The target was a BadM/Rrf2 family transcriptional regulator from Mycolicibacterium.

Target sequence: MTLSYGNGHAERSAALFNNRHLVAVVGAIAQIRNNDEFTTRRIAVATSLPDSLVRPVIQRLFTAGILEEVHRSPGPRGATYFRTAEKTGWAELKALCRTVSKGDV

Starting minibinder: MSAKEIASLPIEELAKIAESMSVEEKEKIARELMPSGKGLVEASINNKEFRKNFKKLVKYAPELFKGSKNAKYLLTVAVKFEKQ

In silico complex, binder last:
Amino acid sequence: MTLSYGNGHAERSAALFNNRHLVAVVGAIAQIRNNDEFTTRRIAVATSLPDSLVRPVIQRLFTAGILEEVHRSPGPRGATYFRTAEKTGWAELKALCRTVSKGDV
Amino acid sequence: MSAKEIASLPIEELAKIAESMSVEEKEKIARELMPSGKGLVEASINNKEFRKNFKKLVKYAPELFKGSKNAKYLLTVAVKFEKQ
């Protein structure tokens, strides 16, 4: 029972990060092994969120230095692949989001 | 004392007040500062690992908190309770 008040994760995520979905996205990334790359689409599927809601979070994580770009598929519809960057606070963010995700308060 | 008044206090006064607060008083302040964000103020006061990780992230990855007014208040609380 990770959500004791329905959308508590989203409300706490909004309160702390000014984005209702940042905690959920971090949680989905945390389920991927650290050396594996991923796309926005993969995270959108894992969170059951539209790509349009996930993309701003991925971009913020990239701008913050939590994620790095690995490569980009060729072509006009090519996907950008990301992974967690070493030495940048990923472990701290993951731990912080686990605390936020607990719904027992 | 109101949440706004607490946020305005000098560091030394907040540390002194934090030492005298009961669990119930801390929870009341948490509800007043951020009614929709249950537990974040309580964690900033009482959870050492939360304070440690939060403070590191503000320093190393400030873009994570862009536009979050509540993060500013939570950081003030976390700094004040750092030495408990």

All structures and binding effects described here came from computation, not experiment.

The first mutant changed the binder from N to Y at position 47, F to Y at position 50 and F to Y at position 65. N47 had grazed target T99, F50 had packed against target L96 and T99, and F65 against target L16 and F17. Predicted affinity was far lower, so the starting sequence remained the working design. The mutant could not be placed reliably on the target. Burying new hydroxyl groups against hydrophobic side chains may have been costly, but no single mutation could be blamed.

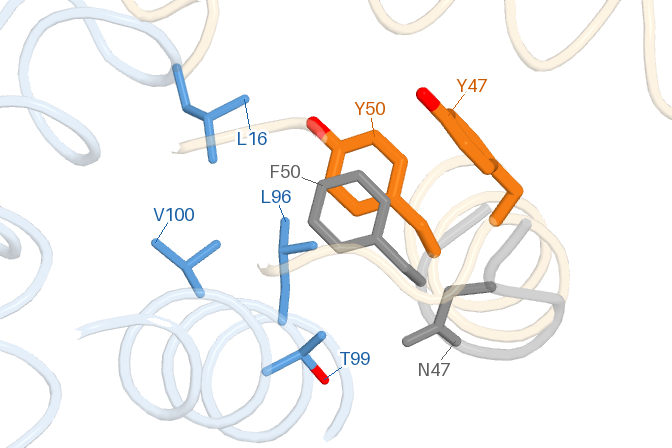
F to Y at position 50 and N to Y at position 47 near target L16, L96, T99 and V100, with old side chains gray, new ones orange and target residues blue. Dashes in these pictures mark polar contacts in a single prediction; the text follows the consensus of the predictions, so the two can differ.

The second mutant combined M to P at position 34, in a loop, with G to V at position 39, in helix 4. M34 had rested on target A15, while G39 had no lasting contact. Predicted affinity was higher, and this became the working design. Neither new residue touched the target steadily, and binder L40 lost target R12, so the contacts did not explain the gain. Proline and valine both restrict the backbone, which may have steadied this region.

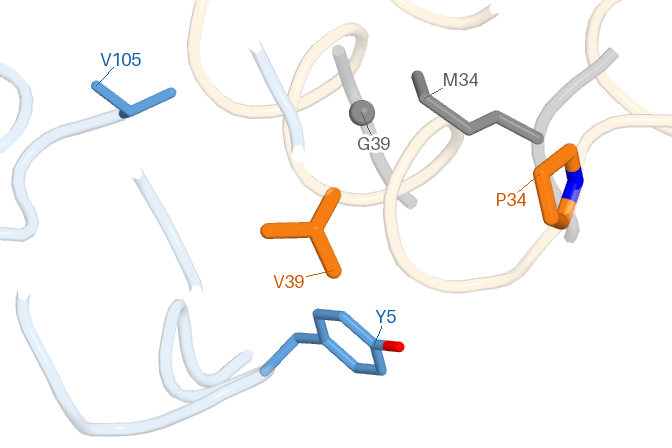
G to V at position 39 and M to P at position 34, with target Y5 and V105 and the old binder overlaid on the new pose.

Next came two loop mutations, A to Y at position 61 and S to M at position 68. A61 had brushed target A64 and I66, while S68 had hydrogen-bonded to the backbone of target L16 and packed against target F17. The modelled interaction got much weaker, and neither was kept. Y61 reached target I66, T88 and G89, hydrogen-bonding to the G89 backbone, but M68 only leaned on target L16. Binder N70 also lost its hydrogen bond to the backbone of target A15. The lost bonds plausibly outweighed what the tyrosine added.

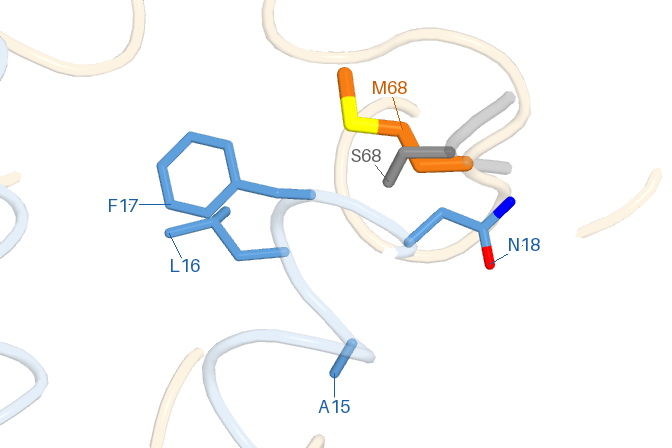
S to M at position 68, with target A15, L16, F17 and N18.

The mutation L to E at position 40 replaced a helix 4 leucine that lay against target A15 and L16. It was expected to hurt and was dropped. The glutamate sat against target E11 and R12 instead. It had given up hydrophobic packing and brought its negative charge close to that of E11, both likely penalties.

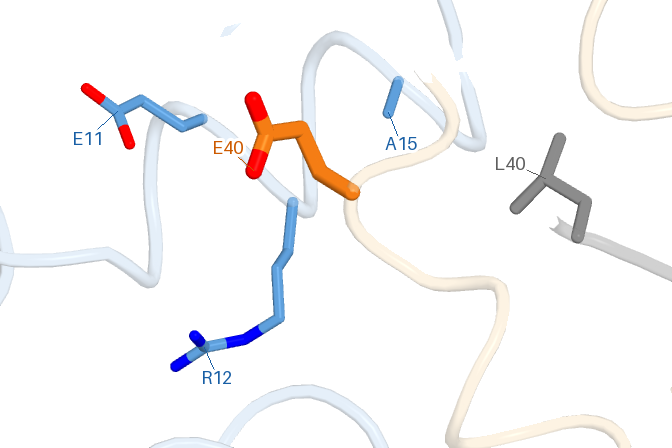
L to E at position 40, with target E11, R12 and A15 and the old binder overlaid on the new pose.

Another mutant carried S to K at position 8, E to D at position 12 and A to M at position 43. Binder S8 and E12, in helices 1 and 2, made no steady contact, and A43 in helix 4 only just reached target D104 and V105. The modelled interaction got stronger, and all three entered the working design. M43 packed against target T99 and G103, while binder S36 gained target E11 and binder N47 gained target V105. With K8 and D12 still off the interface, the longer side chain at 43 was the likeliest contributor, although it was not tested alone.

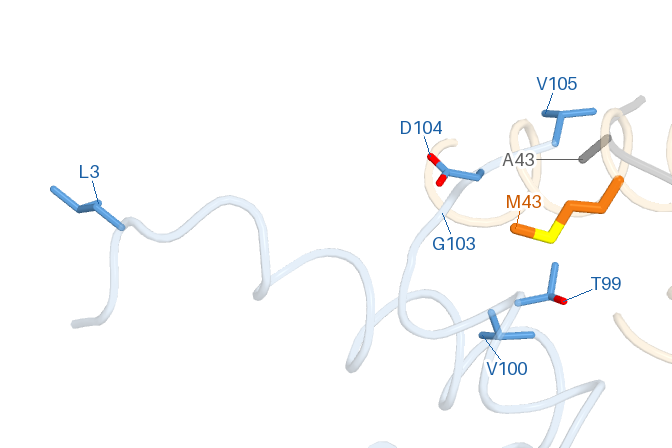
A to M at position 43, with target L3, T99, V100, G103, D104 and V105.

The sixth mutant made N to D at position 47, N to S at position 53 and N to M at position 70. N47 had touched target V105, N53 in helix 5 had packed against target E92 and L96, and N70 in helix 6 had skimmed target A15. Predicted affinity fell sharply, leaving the working design unchanged. D47 only grazed target T99, S53 kept target E92 but lost L96, and M70 settled against target A15. Reduced packing at 47 and 53 may have mattered, but the effects could not be separated.

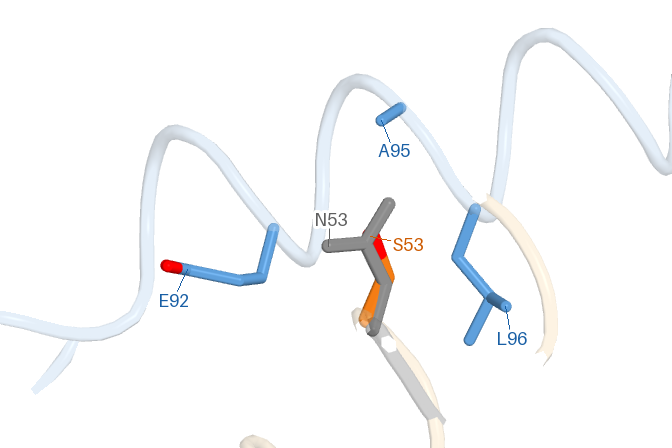
N to S at position 53, with target E92, A95 and L96.

F to Y at position 54 was paired with L to M at position 74. F54 in helix 5 had packed against target L16 and L96, and L74 in helix 6 had lightly touched that same L16. The pair was expected to hurt badly and was discarded. Both new residues contacted target L16, but Y54 no longer reached target L96, and binder S36, M43 and N47 each lost packing. One reading was that the tyrosine hydroxyl fitted poorly between the leucines and shifted the binder.

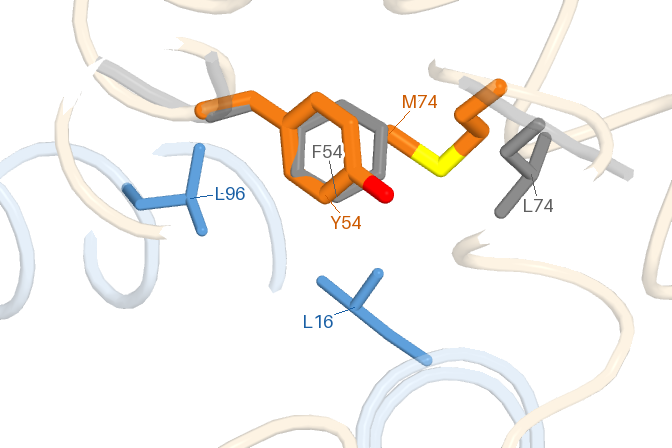
F to Y at position 54 and L to M at position 74, with target L16 and L96.

G to A at position 37 altered a helix 4 residue with no steady target contact. This mutation was expected to help, and it joined the working design. The new methyl group only brushed target A15, and binder F50 lost target T99, so added packing was an unlikely explanation. Alanine favors helices more than glycine does, and it may have stabilized the helix carrying binder L40 and M43.

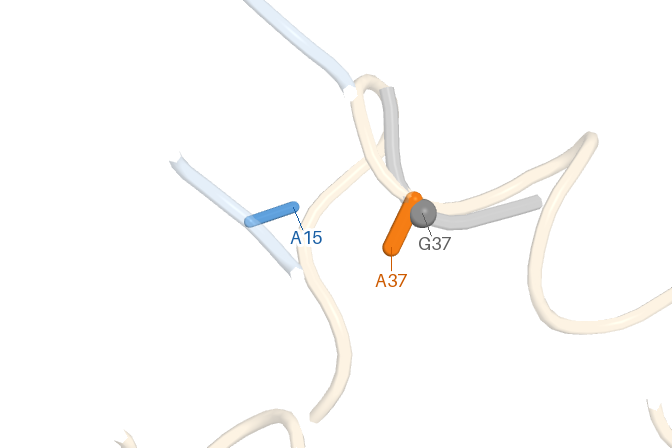
G to A at position 37, with target A15.

The ninth mutant brought together N to S at position 53, F to R at position 65 and K to R at position 66. N53 had contacted target E92 and L96, F65 had covered target L16 and F17, and K66 had grazed target F17, N18 and R60. Predicted affinity was much lower, and none was retained. No dependable bound structure emerged. Putting a charged arginine on a hydrophobic patch was a plausible cause, though the other mutations could have contributed.

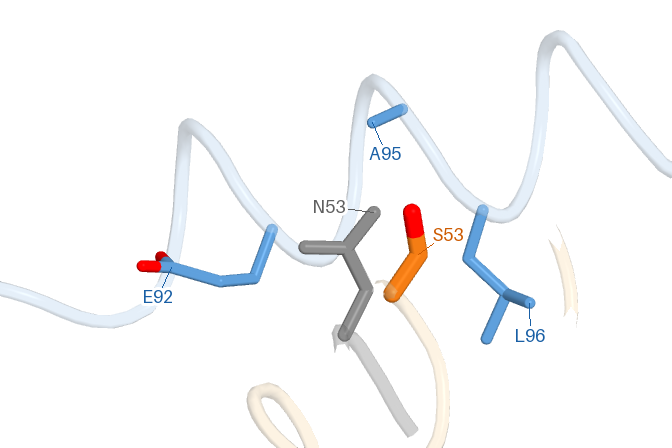
N to S at position 53, with target E92, A95 and L96.

F to I at position 65 was then tried alone, replacing the loop's aromatic ring on target L16 and F17. The modelled interaction became far weaker, so the phenylalanine stayed. Isoleucine held on to target F17 but lost L16, and binder V39 and L40 lost packing elsewhere. Hydrophobicity alone was apparently insufficient, since the shorter, branched side chain did not span both target residues as the ring had.

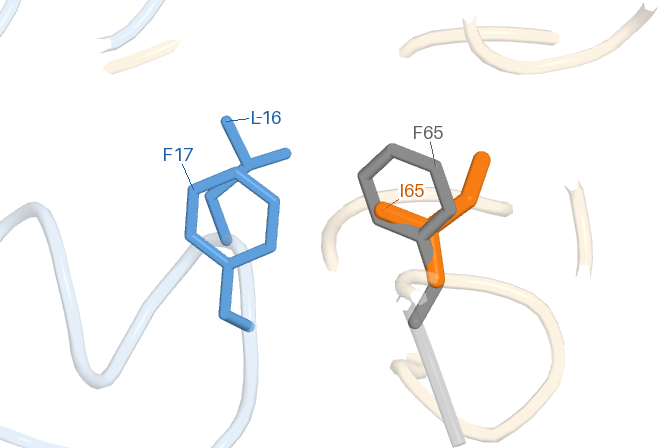
F to I at position 65, with target L16 and F17.

The following mutant joined F to L at position 54 with F to Y at position 81. F54 had rested on target L16, whereas F81 in helix 6 had no stable contact. Predicted affinity was lower, and the pair was set aside. L54 only skimmed target L16 and L96, and Y81 stayed off the interface. Together with the earlier tyrosine, this suggested that position 54 needed a large, wholly nonpolar side chain, although neither substitution there was made alone.

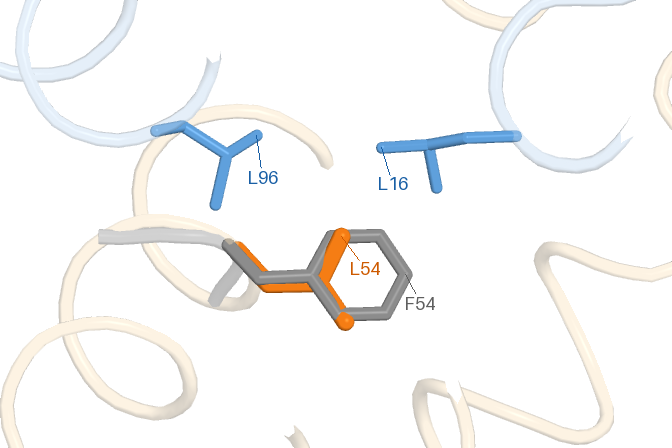
F to L at position 54, with target L16 and L96.

N to M at position 46 was combined with F to I at position 65. N46 in helix 4 had lightly touched target V105, and F65 had lain across target L16 and F17. This mutant was expected to hurt greatly and was not kept. M46 found no steady partner, and I65 again contacted only target F17. Because the isoleucine had been so costly alone, it probably accounted for most of the loss.

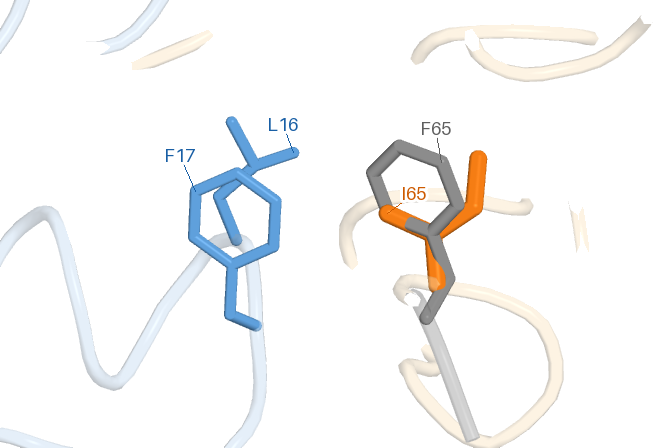
F to I at position 65, with target L16 and F17.

L to N at position 40 replaced a leucine that by now packed against target R12, A15, L16 and V100. Predicted affinity dropped steeply, and the working design kept its leucine. Asparagine made only glancing contact with target R12, A15 and L16, while binder V39 and E42 lost target G103 and V105, respectively. Both a charged and a neutral polar residue had now fared poorly here, pointing to lost hydrophobic packing as the shared cause.

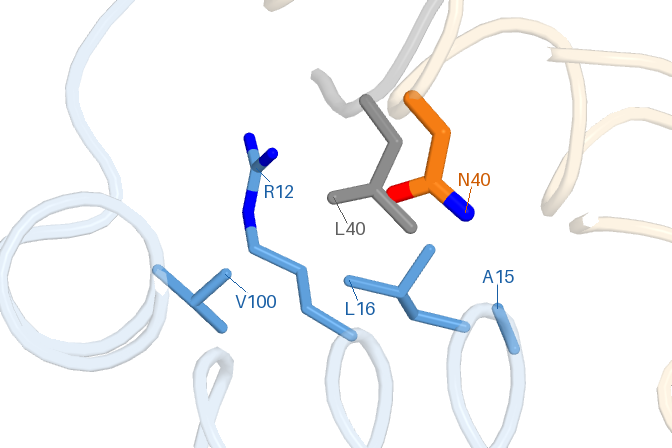
L to N at position 40, with target R12, A15, L16 and V100.

Y to T at position 60 shrank a helix 5 residue that had only grazed target A64. Predicted affinity was about the same, and the mutation was not adopted. Threonine touched that alanine just as lightly, suggesting that the ring had contributed little to the interface.

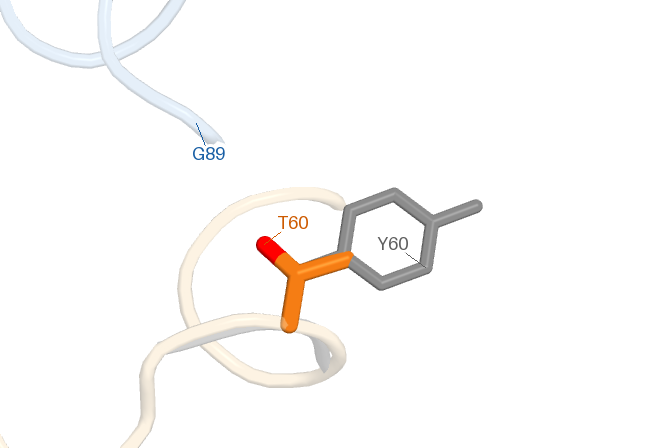
Y to T at position 60, with target G89.

L to M at position 64 changed a loop residue that packed against target A64, I66 and L93 and used its backbone to hydrogen-bond to target R60. The modelled interaction was essentially unchanged, so the leucine remained. Methionine kept those contacts and added target L22 and L61, while binder L57 lost target E92 and L96. Either the changes cancelled, or side-chain packing here mattered little.

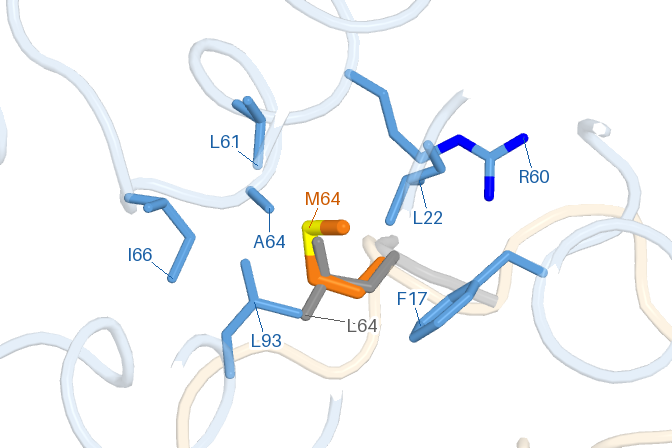
L to M at position 64, with target F17, L22, R60, L61, A64, I66 and L93.

L to S at position 64 put a small polar residue where that leucine had met target A64, I66 and L93. Predicted affinity again held roughly level, and the working design stood. Serine lost the packing but preserved the backbone hydrogen bond to target R60. That bond requires no particular side chain, which may explain why leucine, methionine and serine performed alike.

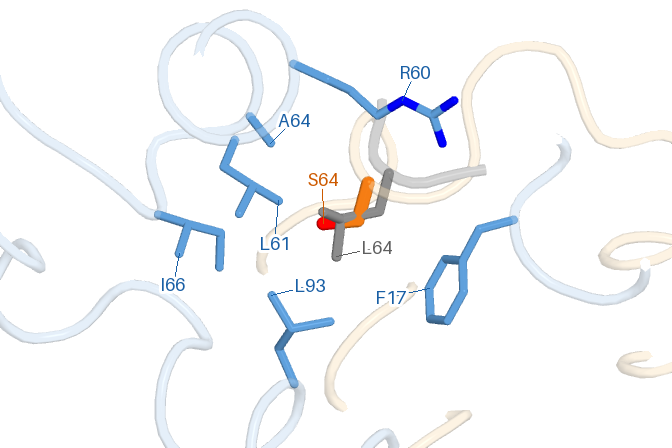
L to S at position 64, with target F17, R60, L61, A64, I66 and L93.

S to N at position 20 came with M to L at position 43. S20 in helix 2 had no steady contact, and M43 had packed against target T99 and G103. The pair was expected neither to help nor to hurt appreciably, and was not carried forward. N20 remained off the interface, and L43 contacted target T99 and V105. Leucine seemed to supply hydrophobic bulk about as well as methionine.

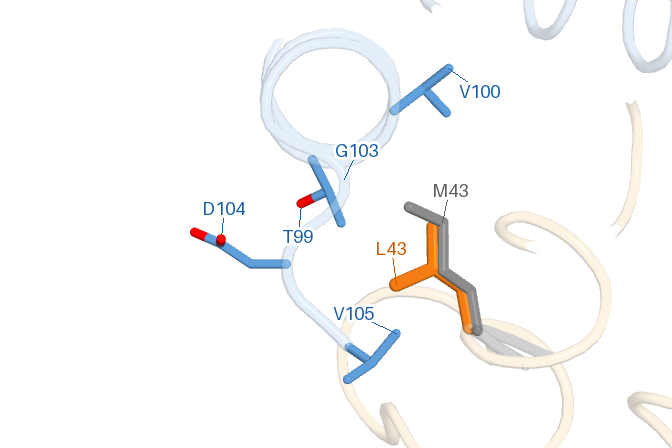
M to L at position 43, with target T99, V100, G103, D104 and V105.

Another mutant paired N to E at position 47 with L to V at position 57. N47 had touched target V105, and L57 in helix 5 had packed against target G89, E92, L93 and L96. The modelled interaction got weaker, and both were dropped. E47 contacted target T99 and formed a salt bridge with target K102, but V57 lost target G89, and binder V39, L40 and E42 lost contacts near the target's C terminus. The salt bridge apparently did not make up for the lost packing, though neither mutation was isolated.

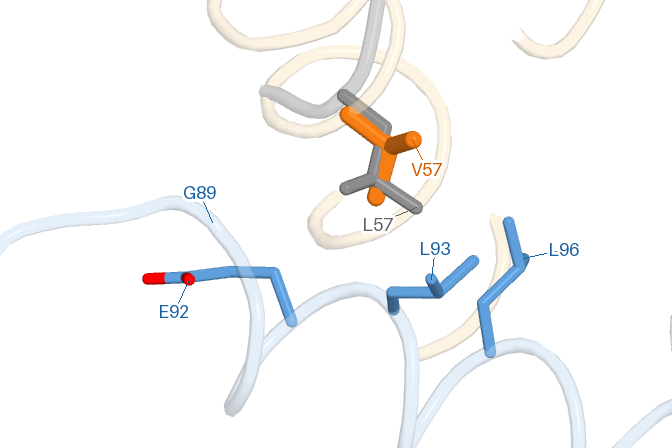
L to V at position 57, with target G89, E92, L93 and L96.

The best design overall was therefore the eighth mutant: MSAKEIAKLPIDELAKIAESMSVEEKEKIARELPPSAKVLVEMSINNKEFRKNFKKLVKYAPELFKGSKNAKYLLTVAVKFEKQ

It carried S to K at position 8, E to D at position 12, M to P at position 34, G to A at position 37, G to V at position 39 and A to M at position 43. Its predicted affinity was far higher than that of the starting design, and its interface was modelled with confidence.

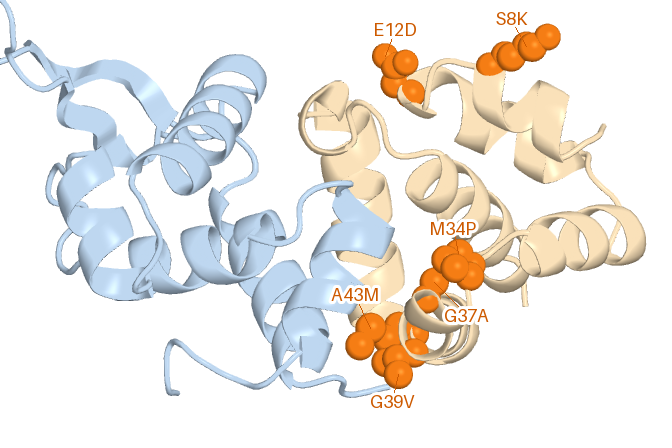
The whole final complex, with the target pale blue, the binder pale orange and side chains that differ from the start as orange spheres.

The predictions favored a binder that covered the hydrophobic patch around target A15, L16 and F17. The clearest needs were leucine at binder position 40 and phenylalanine at 65, with phenylalanine at 54 supported by paired mutations. Binder F50, N53 and L57 packed along the target helix bearing E92 and L96, and binder S68 and N70 hydrogen-bonded to the target backbone. These appeared worth keeping, although they were changed only in combinations. The favored designs also had methionine or leucine at 43, facing target T99, and less flexible residues in and just before helix 4.

Binder positions 60 and 64 tolerated the substitutions tried, with the backbone at 64 holding target R60 each time. The predictions argued against polar or charged residues at 40, a smaller branched residue at 65 and, less certainly, added hydroxyl groups on the interface phenylalanines or replacement of the hydrogen-bonding side chains at 68 and 70.